# Editing a minibinder against an Exiguobacterium glutaredoxin

The surface this minibinder covers is built from two helices, a loop and the end of a strand. It belongs to a glutaredoxin family protein from Exiguobacterium, and it offers a patch of phenylalanines and leucines, some exposed backbone, and acidic side chains nearby.

The target sequence: MKITVYTSENCTFCKLQKEFMLEKGLNYTNVNIYESKEKFDAFKSEDGIGTPLTIVEKDNGEKVKIHGFNLLEIEKQLQLSDNN

The starting binder, a helical protein of 93 residues: MSLLEKLMNVGERVYRESGMKYEEIASSEEKMEKLYKKLLEELRREGVSEEELRNMLRRYKNKGNKEIRRRLRERGYFMRDLFAYAAHKILNQ

Predicted complex (target, then binder):
């Protein structure tokens, strides 16, 4: 399972999501969309509108896009338990 | 009624009365900020002091306080997100 989070600077939702993912012990790749044209183009190719945008590529080949600060959807797609 | 239950009840009312959908708020910091400010206004009207709110939000952020986190999750998924936002705004002032 591979998790990518597209972020930007001065993004409160991005900070909150990072805190949540750290608390849950989740490994992910952070992509700051303003670091380069390549990174911004990658964000737009994933249908990026705003940050954060979370891309989950599951081991079975399934790919899920989560727009915005939606911890419910993150937990659902990652099958996180309340104990975690 | 406990402070936690009051916070949850007020938060749920503010969300319901906003007419906004969860996905709409999840995608807009401006809309979340609007709900947060309304939450503060309604809590003040119900006699919740800033210190009481700050103390409860500190307990929310404490990893060892699983009961508060469980109760927030049980009341609804938005409540957790709203209170995470509120904790960030109030405790990082």
């Amino acid at each position: 399972m591979k998790i990518t989070v597209y972020t930007s600077e001065n993004c409160t939702f991005c900070k909150l999501q990072k805190e949540f993912m750290l608390e849950k012990g989740l490994n992910y790749t952070n992509v700051n969309i303003y670091e380069s044209k390549e990174k911004f183009d990658a964000f737009k190719s994933e249908d990026g509108i705003g940050t954060p945008l979370t891309i989950v590529e599951k081991d079975n080949g399934e790919k899920v896009k989560i727009h915005g600060f939606n911890l419910l959807e993150i937990e659902k797609q990652l099958q996180l338990s309340d104990n975690n | 009624m406990s402070l936690l239950e009051k916070l949850m009840n007020v938060g749920e009312r503010v969300y319901r009365e906003s007419g906004m959908k969860y996905e709409e708020i999840a995608s807009s910091e401006e809309k979340m900020e609007k709900l947060y400010k309304k939450l503060l206004e309604e809590l003040r009207r119900e006699g919740v002091s800033e210190e009481e709110l700050r103390n409860m939000l500190r307990r929310y952020k404490n990893k060892g306080n699983k009961e508060i986190r469980r109760r927030l999750r049980e009341r609804g998924y938005f409540m957790r997100d709203l209170f995470a936002y509120a904790a960030h705004k109030i405790l990082n002032q």

Everything here comes from computed structures, so read each effect on binding as a prediction and never as a measurement. A script picks the edits, and each candidate is compared with the working design, meaning the best one so far. Edits carry forward only when the candidate comes out ahead.

## A26M and K61R

Binder A26, in helix 2, makes a backbone-to-backbone hydrogen bond with target F69 and rests against N70. Binder K61, in helix 4, forms a salt bridge with target E19. Would a candidate with A26M and K61R beat the starting design at binding?

Probably not: the two are predicted to be about even, so neither edit stays. M26 keeps the backbone bond and leans on target F69 instead of N70, while R61 has no lasting partner. Either both edits matter little or their effects cancel.

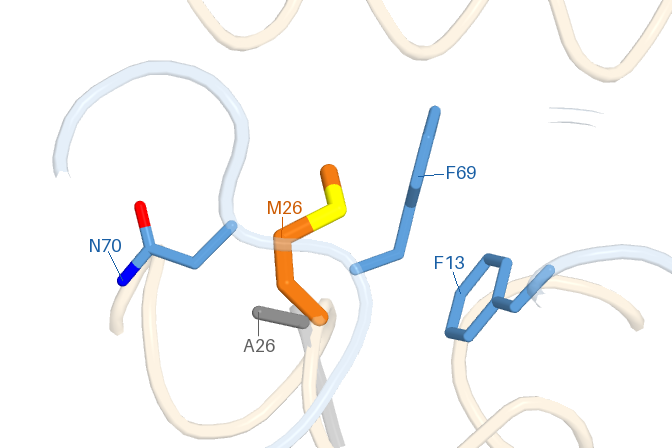
A26M beside target F13, F69 and N70, with the old side chain in gray, the new one in orange and target residues in blue. Dashes in these pictures mark polar contacts in a single prediction; the discussion ignores those that don't recur across predictions.

## I25F and M32L

Binder I25, in helix 2, grazes target F13, and binder M32, in helix 3, sits against the same residue. Are I25F and M32L together positive, negative or neutral for affinity?

Strongly negative, the prediction says. The binder no longer finds a reliable position on the target. A bulky ring and a branched replacement for flexible methionine may spoil the fit around F13, though the blame can't be assigned to either.

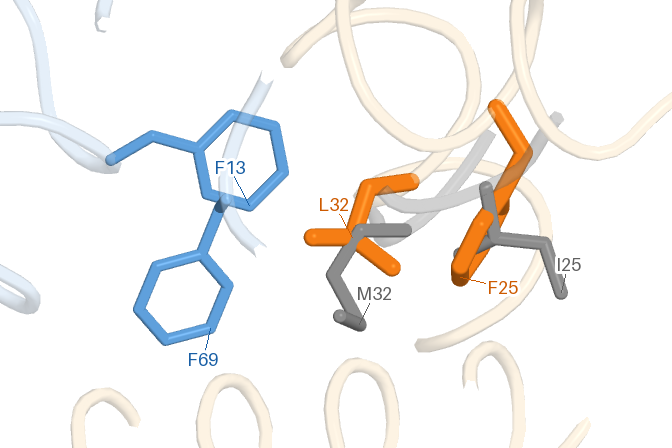
I25F and M32L with target F13 and F69.

## R80L

Binder R80, in helix 6, lies against target L71 and forms a salt bridge with E75. Is R80L a good or a bad idea for binding?

A good one: predicted affinity rises, and R80L joins the working design. The salt bridge is gone and L80 only brushes L71, so the contacts don't explain the gain. Leucine may simply suit a helix beside a nonpolar patch.

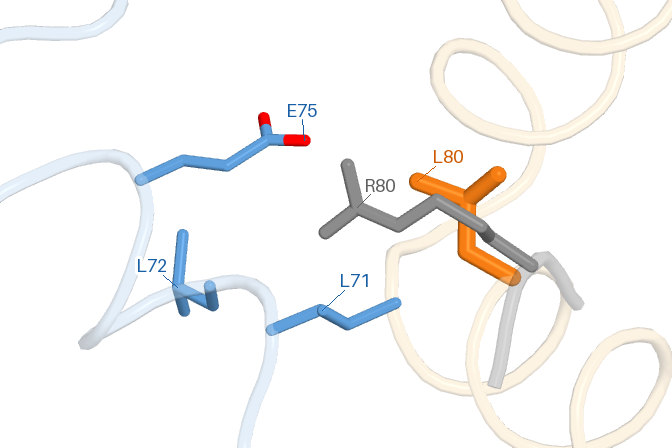
R80L near target L71, L72 and E75.

## Y22M

Binder Y22, in helix 2, hydrogen-bonds to target N70 and presses against N70 and L72. Does Y22M bind better than the working design?

No, modeled binding is on a par. Methionine has neither the ring nor the hydroxyl and holds no steady contact, which suggests that this design can spare the tyrosine's interactions.

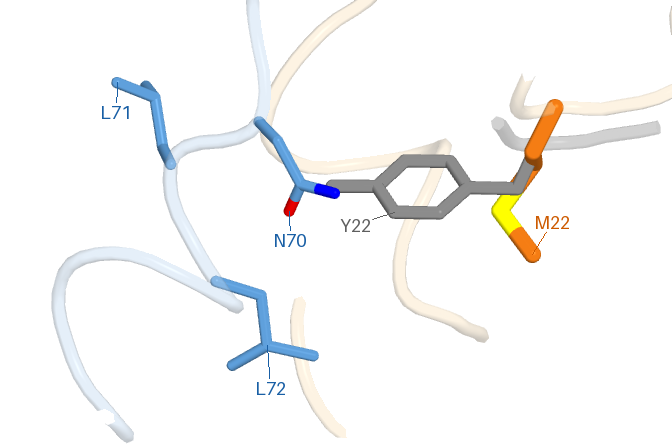
Y22M alongside target N70, L71 and L72.

## Y77H

In helix 6, binder Y77 touches target L72 and hydrogen-bonds to E75. Does Y77H weaken or strengthen binding?

Neither, as far as the prediction goes. Histidine's smaller ring still meets L72, and the lost hydrogen bond appears to cost little, perhaps because water can satisfy the glutamate instead.

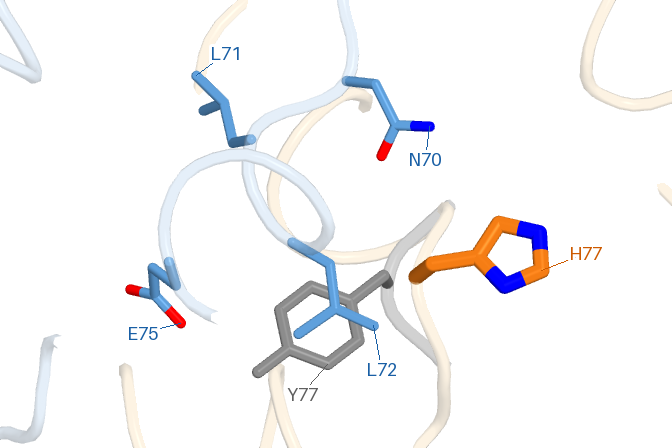
Y77H with target N70, L71, L72 and E75.

## A26M

Binder A26 sits close enough to the target to pair its backbone with F69 and touch N70. What does A26M do to binding as a single edit?

It severely impairs predicted binding, leaving no dependable pose. A long side chain may be awkward where two backbones meet. Yet methionine is tolerated alongside K61R in the starting design, which still has R80, so any crowding seems to depend on the rest of the binder.

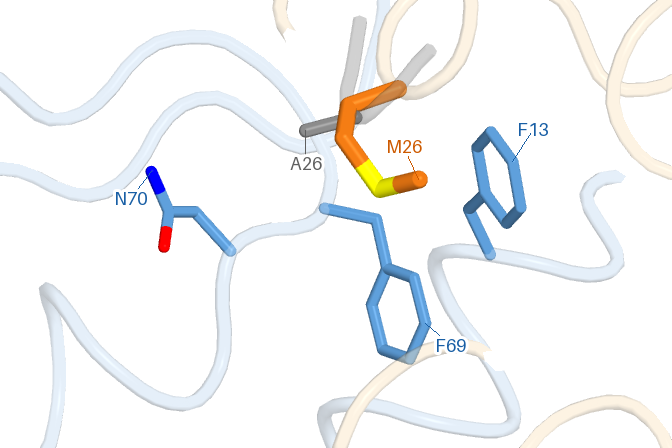
A26M next to target F13, F69 and N70.

## K63S and L80R

Binder K63, in a loop, skims target E23, and binder L80 lightly touches target L71. If a candidate with K63S and L80R were built, would it outdo the working design?

Probably not; it is expected to bind less well. R80 regains its salt bridge with target E75, but binder R73 loses its own bridge to that residue. S63 has no regular partner, and binder Y22 loses its hydrogen bond to target N70. Undoing R80L and removing a positive charge could both contribute.

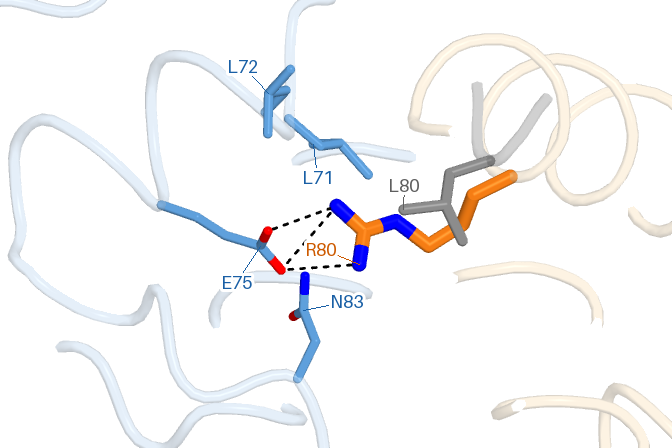
L80R with target L71, L72, E75 and N83.

## I25N

Binder I25 makes only glancing contact with target F13. Would I25N rate as positive, negative or neutral for affinity?

Negative by a wide margin in the models, which can't place the binder with confidence. So faint a contact hardly accounts for that. Isoleucine may support the binder's own packing around helix 2, a job that polar asparagine would do poorly.

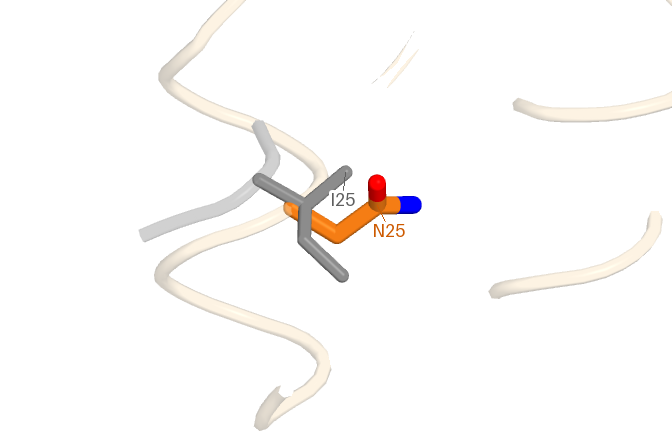
I25N, with no target residue near enough to be drawn.

## K61L and L80I

Binder K61 pairs its charge with target E19, while binder L80 just reaches target L71. Is combining K61L and L80I a good idea or a bad one?

A bad one: computed binding drops steeply, and no convincing pose remains. Leucine cannot make the salt bridge, and isoleucine, branched next to the backbone, is less at home in a helix than leucine. Either change could be responsible.

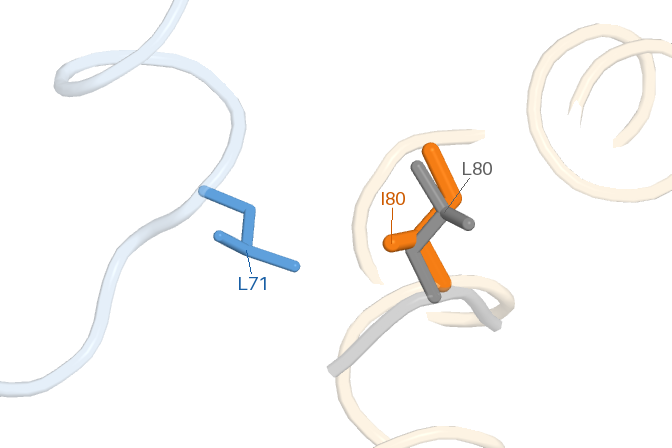
L80I near target L71, with the candidate laid onto the earlier design's pose.

## Y77I

Binder Y77 offers a packing surface to target L72 and a hydrogen bond to E75. Compared with the working design, does Y77I improve binding?

No, the two are predicted to be level. I77 scarcely reaches L72, while binder M32 picks up target F69 and binder D81 picks up target N70. As with histidine, the result suggests that tyrosine is not essential here.

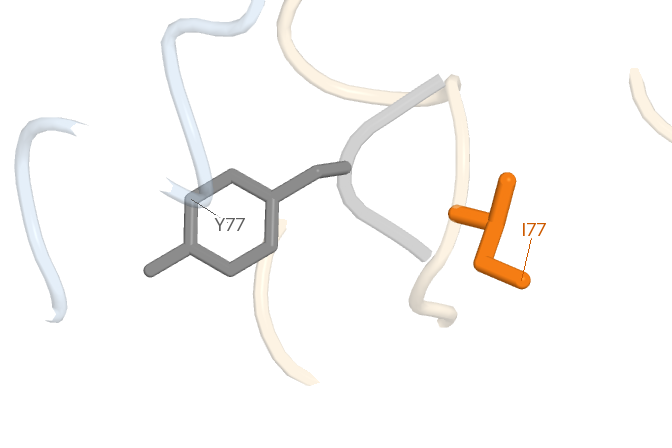
Y77I, with the old binder laid onto the new pose and no target residue close enough to show.

## R69W

Binder R69, in helix 5, forms a salt bridge with target E23. Does R69W strengthen binding or weaken it?

It weakens modeled binding. Tryptophan finds no stable contact to replace the charge pair. This acidic spot probably rewards a long, positive side chain more than a large aromatic one.

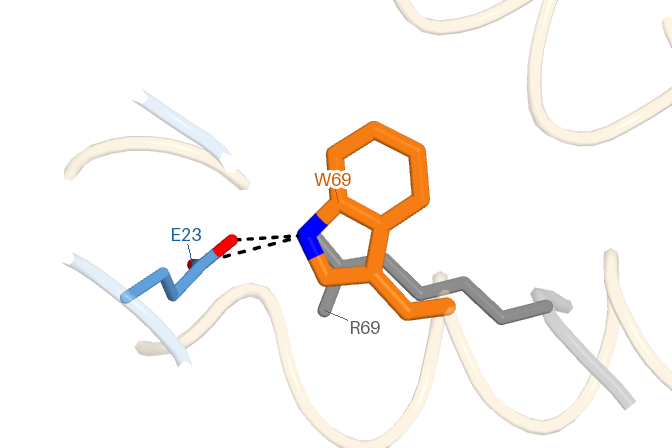
R69W and target E23.

## E29I

Binder E29, in helix 3, nestles against target C11, T12 and F13 and hydrogen-bonds to the backbone of T12 and F13. What does E29I do to binding?

It is predicted to impair binding badly, and the binder has no settled pose. Target T12 and F13 begin a helix, where free backbone NH groups welcome a negative charge. Glutamate likely caps that helix end, which isoleucine cannot do.

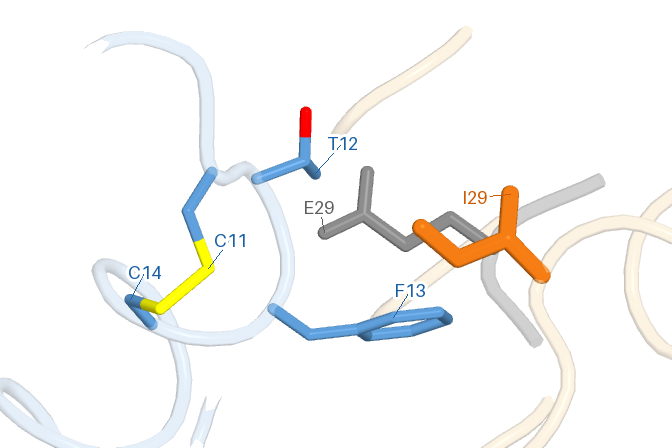
E29I with target C11, T12, F13 and C14.

## K63E

From its loop, binder K63 makes marginal contact with target E23. Would a K63E candidate bind better than the working design?

Probably not; it falls short in the prediction. E63 makes no lasting contact. Swapping positive for negative near a target glutamate plausibly turns attraction into repulsion, since charges act on each other without touching.

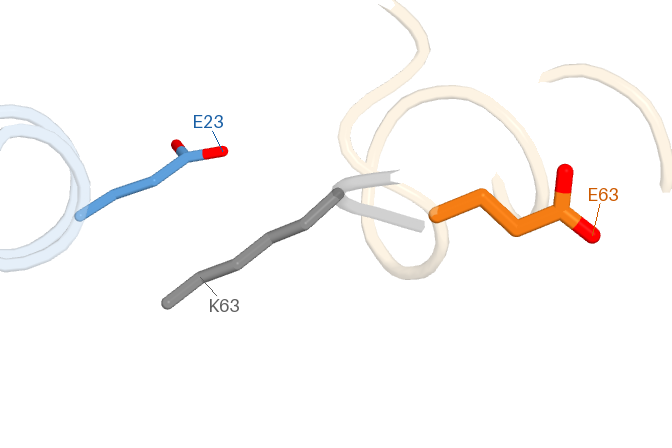
K63E and target E23.

## E29P

Binder E29 holds the backbone of target T12 and F13 through hydrogen bonds and also touches C11. Is E29P positive, negative or neutral for affinity?

Negative, according to the models. P29 still meets F13, but the hydrogen bonds vanish and binder H88 loses touch with target T12. Losing the cap is again the likely cost. Proline often fits near the start of a helix, which may be why it does less harm than isoleucine.

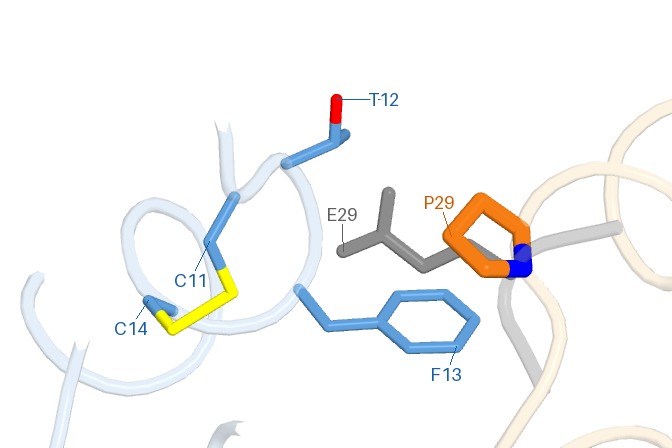
E29P beside target C11, T12, F13 and C14.

## A84W

Binder A84, in helix 6, is just within reach of target L16 and F69. Is A84W a good or a bad idea?

A bad one, since predicted binding falls. W84 does reach target L16, E19, F20 and L71, and it hydrogen-bonds to the backbone of L16. However, binder Y85 and H88 both lose target T12. The large ring may act as a wedge, gaining local contacts at the expense of the overall fit.

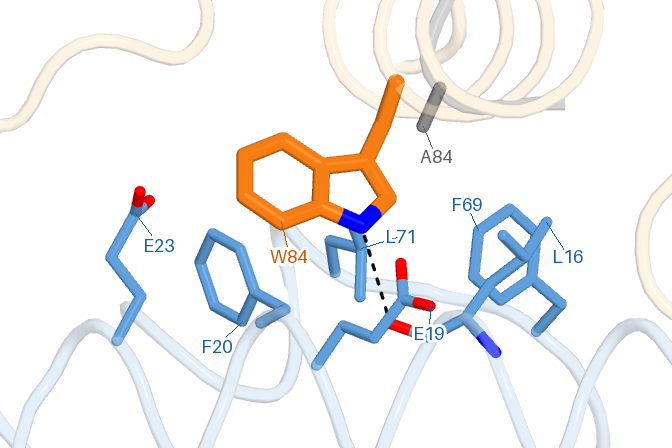
A84W among target L16, E19, F20, E23, F69 and L71.

## E23A

The binder has its own E23, in helix 2, with no regular contact on the target. Does E23A improve binding over the working design?

Yes, predicted binding improves greatly, and E23A is carried forward with R80L. A23 has no steady target contact either. Binder Y77 gains target N70 while binder Y85 and H88 lose target T12, which doesn't explain so large a gain. Alanine may stabilize helix 2, or removing a negative charge may ease the approach to an acidic target.

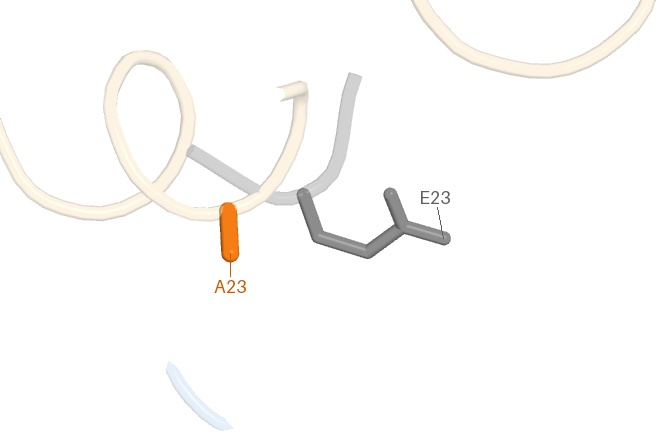
Binder edit E23A, with no target residue near enough to appear.

## K21S

Binder K21 lies in the loop before helix 2 and has no consistent partner on the target. Does K21S weaken or strengthen binding?

It weakens computed binding sharply. S21 also has no partner, but binder Y22 loses a hydrogen bond to the backbone of target F69, and binder Y77 loses its contacts with target N70 and E73. The effect looks indirect, perhaps through the loop's shape or the loss of positive charge.

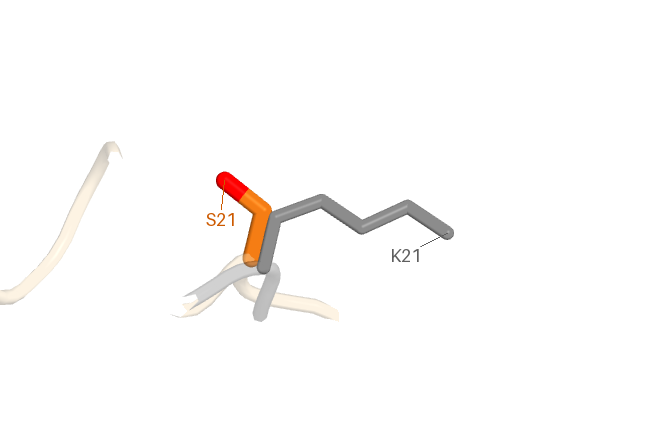
K21S, with no target residue within drawing distance.

## L80R and D81I

In the working design, binder L80 now rests on target L71 and L72. Its helix 6 neighbor D81 touches target F69 and hydrogen-bonds to the backbone of L71. What do L80R and D81I do to binding?

They enhance it in the prediction, and both enter the working design. I81 lies against F69 and L71, while R80 touches L71 and forms a salt bridge with target E75. The pose shifts: binder Y22 trades its bond to the backbone of target F69 for bonds to that of L71 and L72, and binder R73 no longer sits near the like charge of target K24.

Isoleucine plausibly suits this greasy patch better than aspartate does, but D81I is not tested alone, so the credit belongs to the pair.

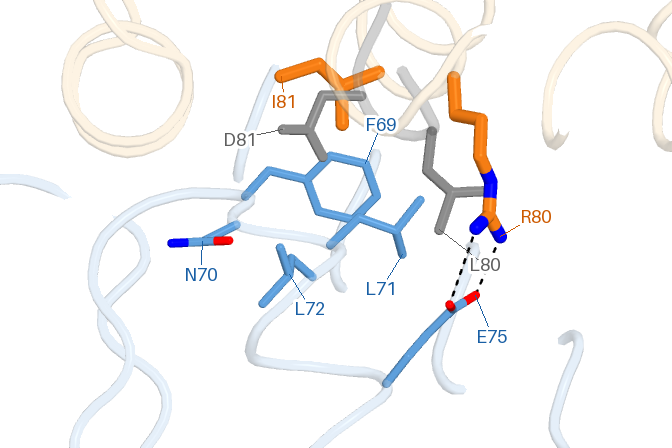
L80R and D81I with target F69, N70, L71, L72 and E75.

## A26M and S28P

Binder A26 still pairs its backbone with target F69 and touches N70, while binder S28, in the loop that follows, grazes target F13. Would a candidate with A26M and S28P beat the working design?

Probably not; it is predicted to fall far short, with no trustworthy pose. Methionine may crowd the backbone pairing, and proline may restrict the turn leading into binder E29. Their effects can't be separated here.

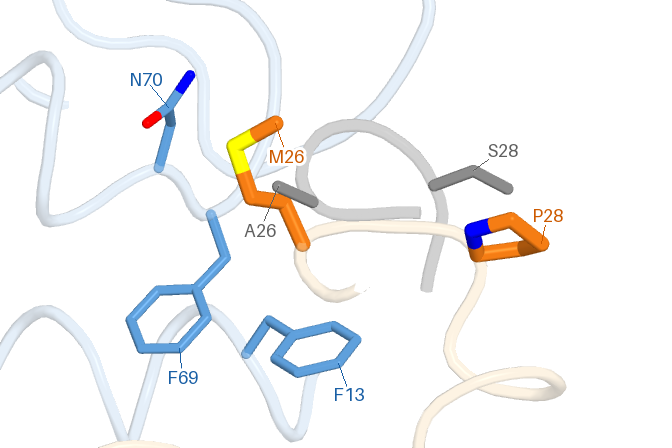
A26M and S28P near target F13, F69 and N70.

## The resulting design

The best design overall: MSLLEKLMNVGERVYRESGMKYAEIASSEEKMEKLYKKLLEELRREGVSEEELRNMLRRYKNKGNKEIRRRLRERGYFMRILFAYAAHKILNQ

It differs from the start by E23A and D81I, since position 80 has returned to arginine. It is predicted to bind far better than the starting design, and its interface is modeled with confidence.

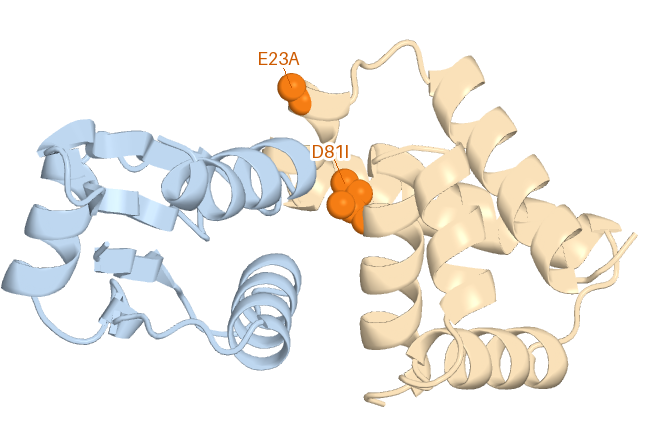
The whole final complex, with the target in pale blue, the binder in pale orange and the side chains that differ from the start as orange spheres.

## What this target wants from a binder

The predictions favor a binder that satisfies the target's exposed backbone. Glutamate at binder position 29 caps the helix at target T12 and F13, and binder position 26 pairs with the backbone of target F69, where alanine is a safer choice than methionine.

Around those anchors, the models favor nonpolar cover. Binder M32 meets target F13, I81 meets target F69 and L71, and a small A84 lies against target L16. Binder Y85 and H88 add contacts around target T12, though no candidate tests them. Binder positions 22 and 77 tolerate the replacements tried, and the choice of leucine or arginine at 80 seems to depend on its neighbors.

Toward target E19 and E23, the predictions favor keeping the positive charges of binder K63 and R69, with less clear evidence for K61. Residues that make little or no contact matter too: the preferred binder has lysine at 21, alanine at 23 and isoleucine at 25.

The changes to avoid, on these predictions, are removing the glutamate cap, placing an acid near target E23, putting tryptophan at binder position 69 or 84, and making binder position 25 polar.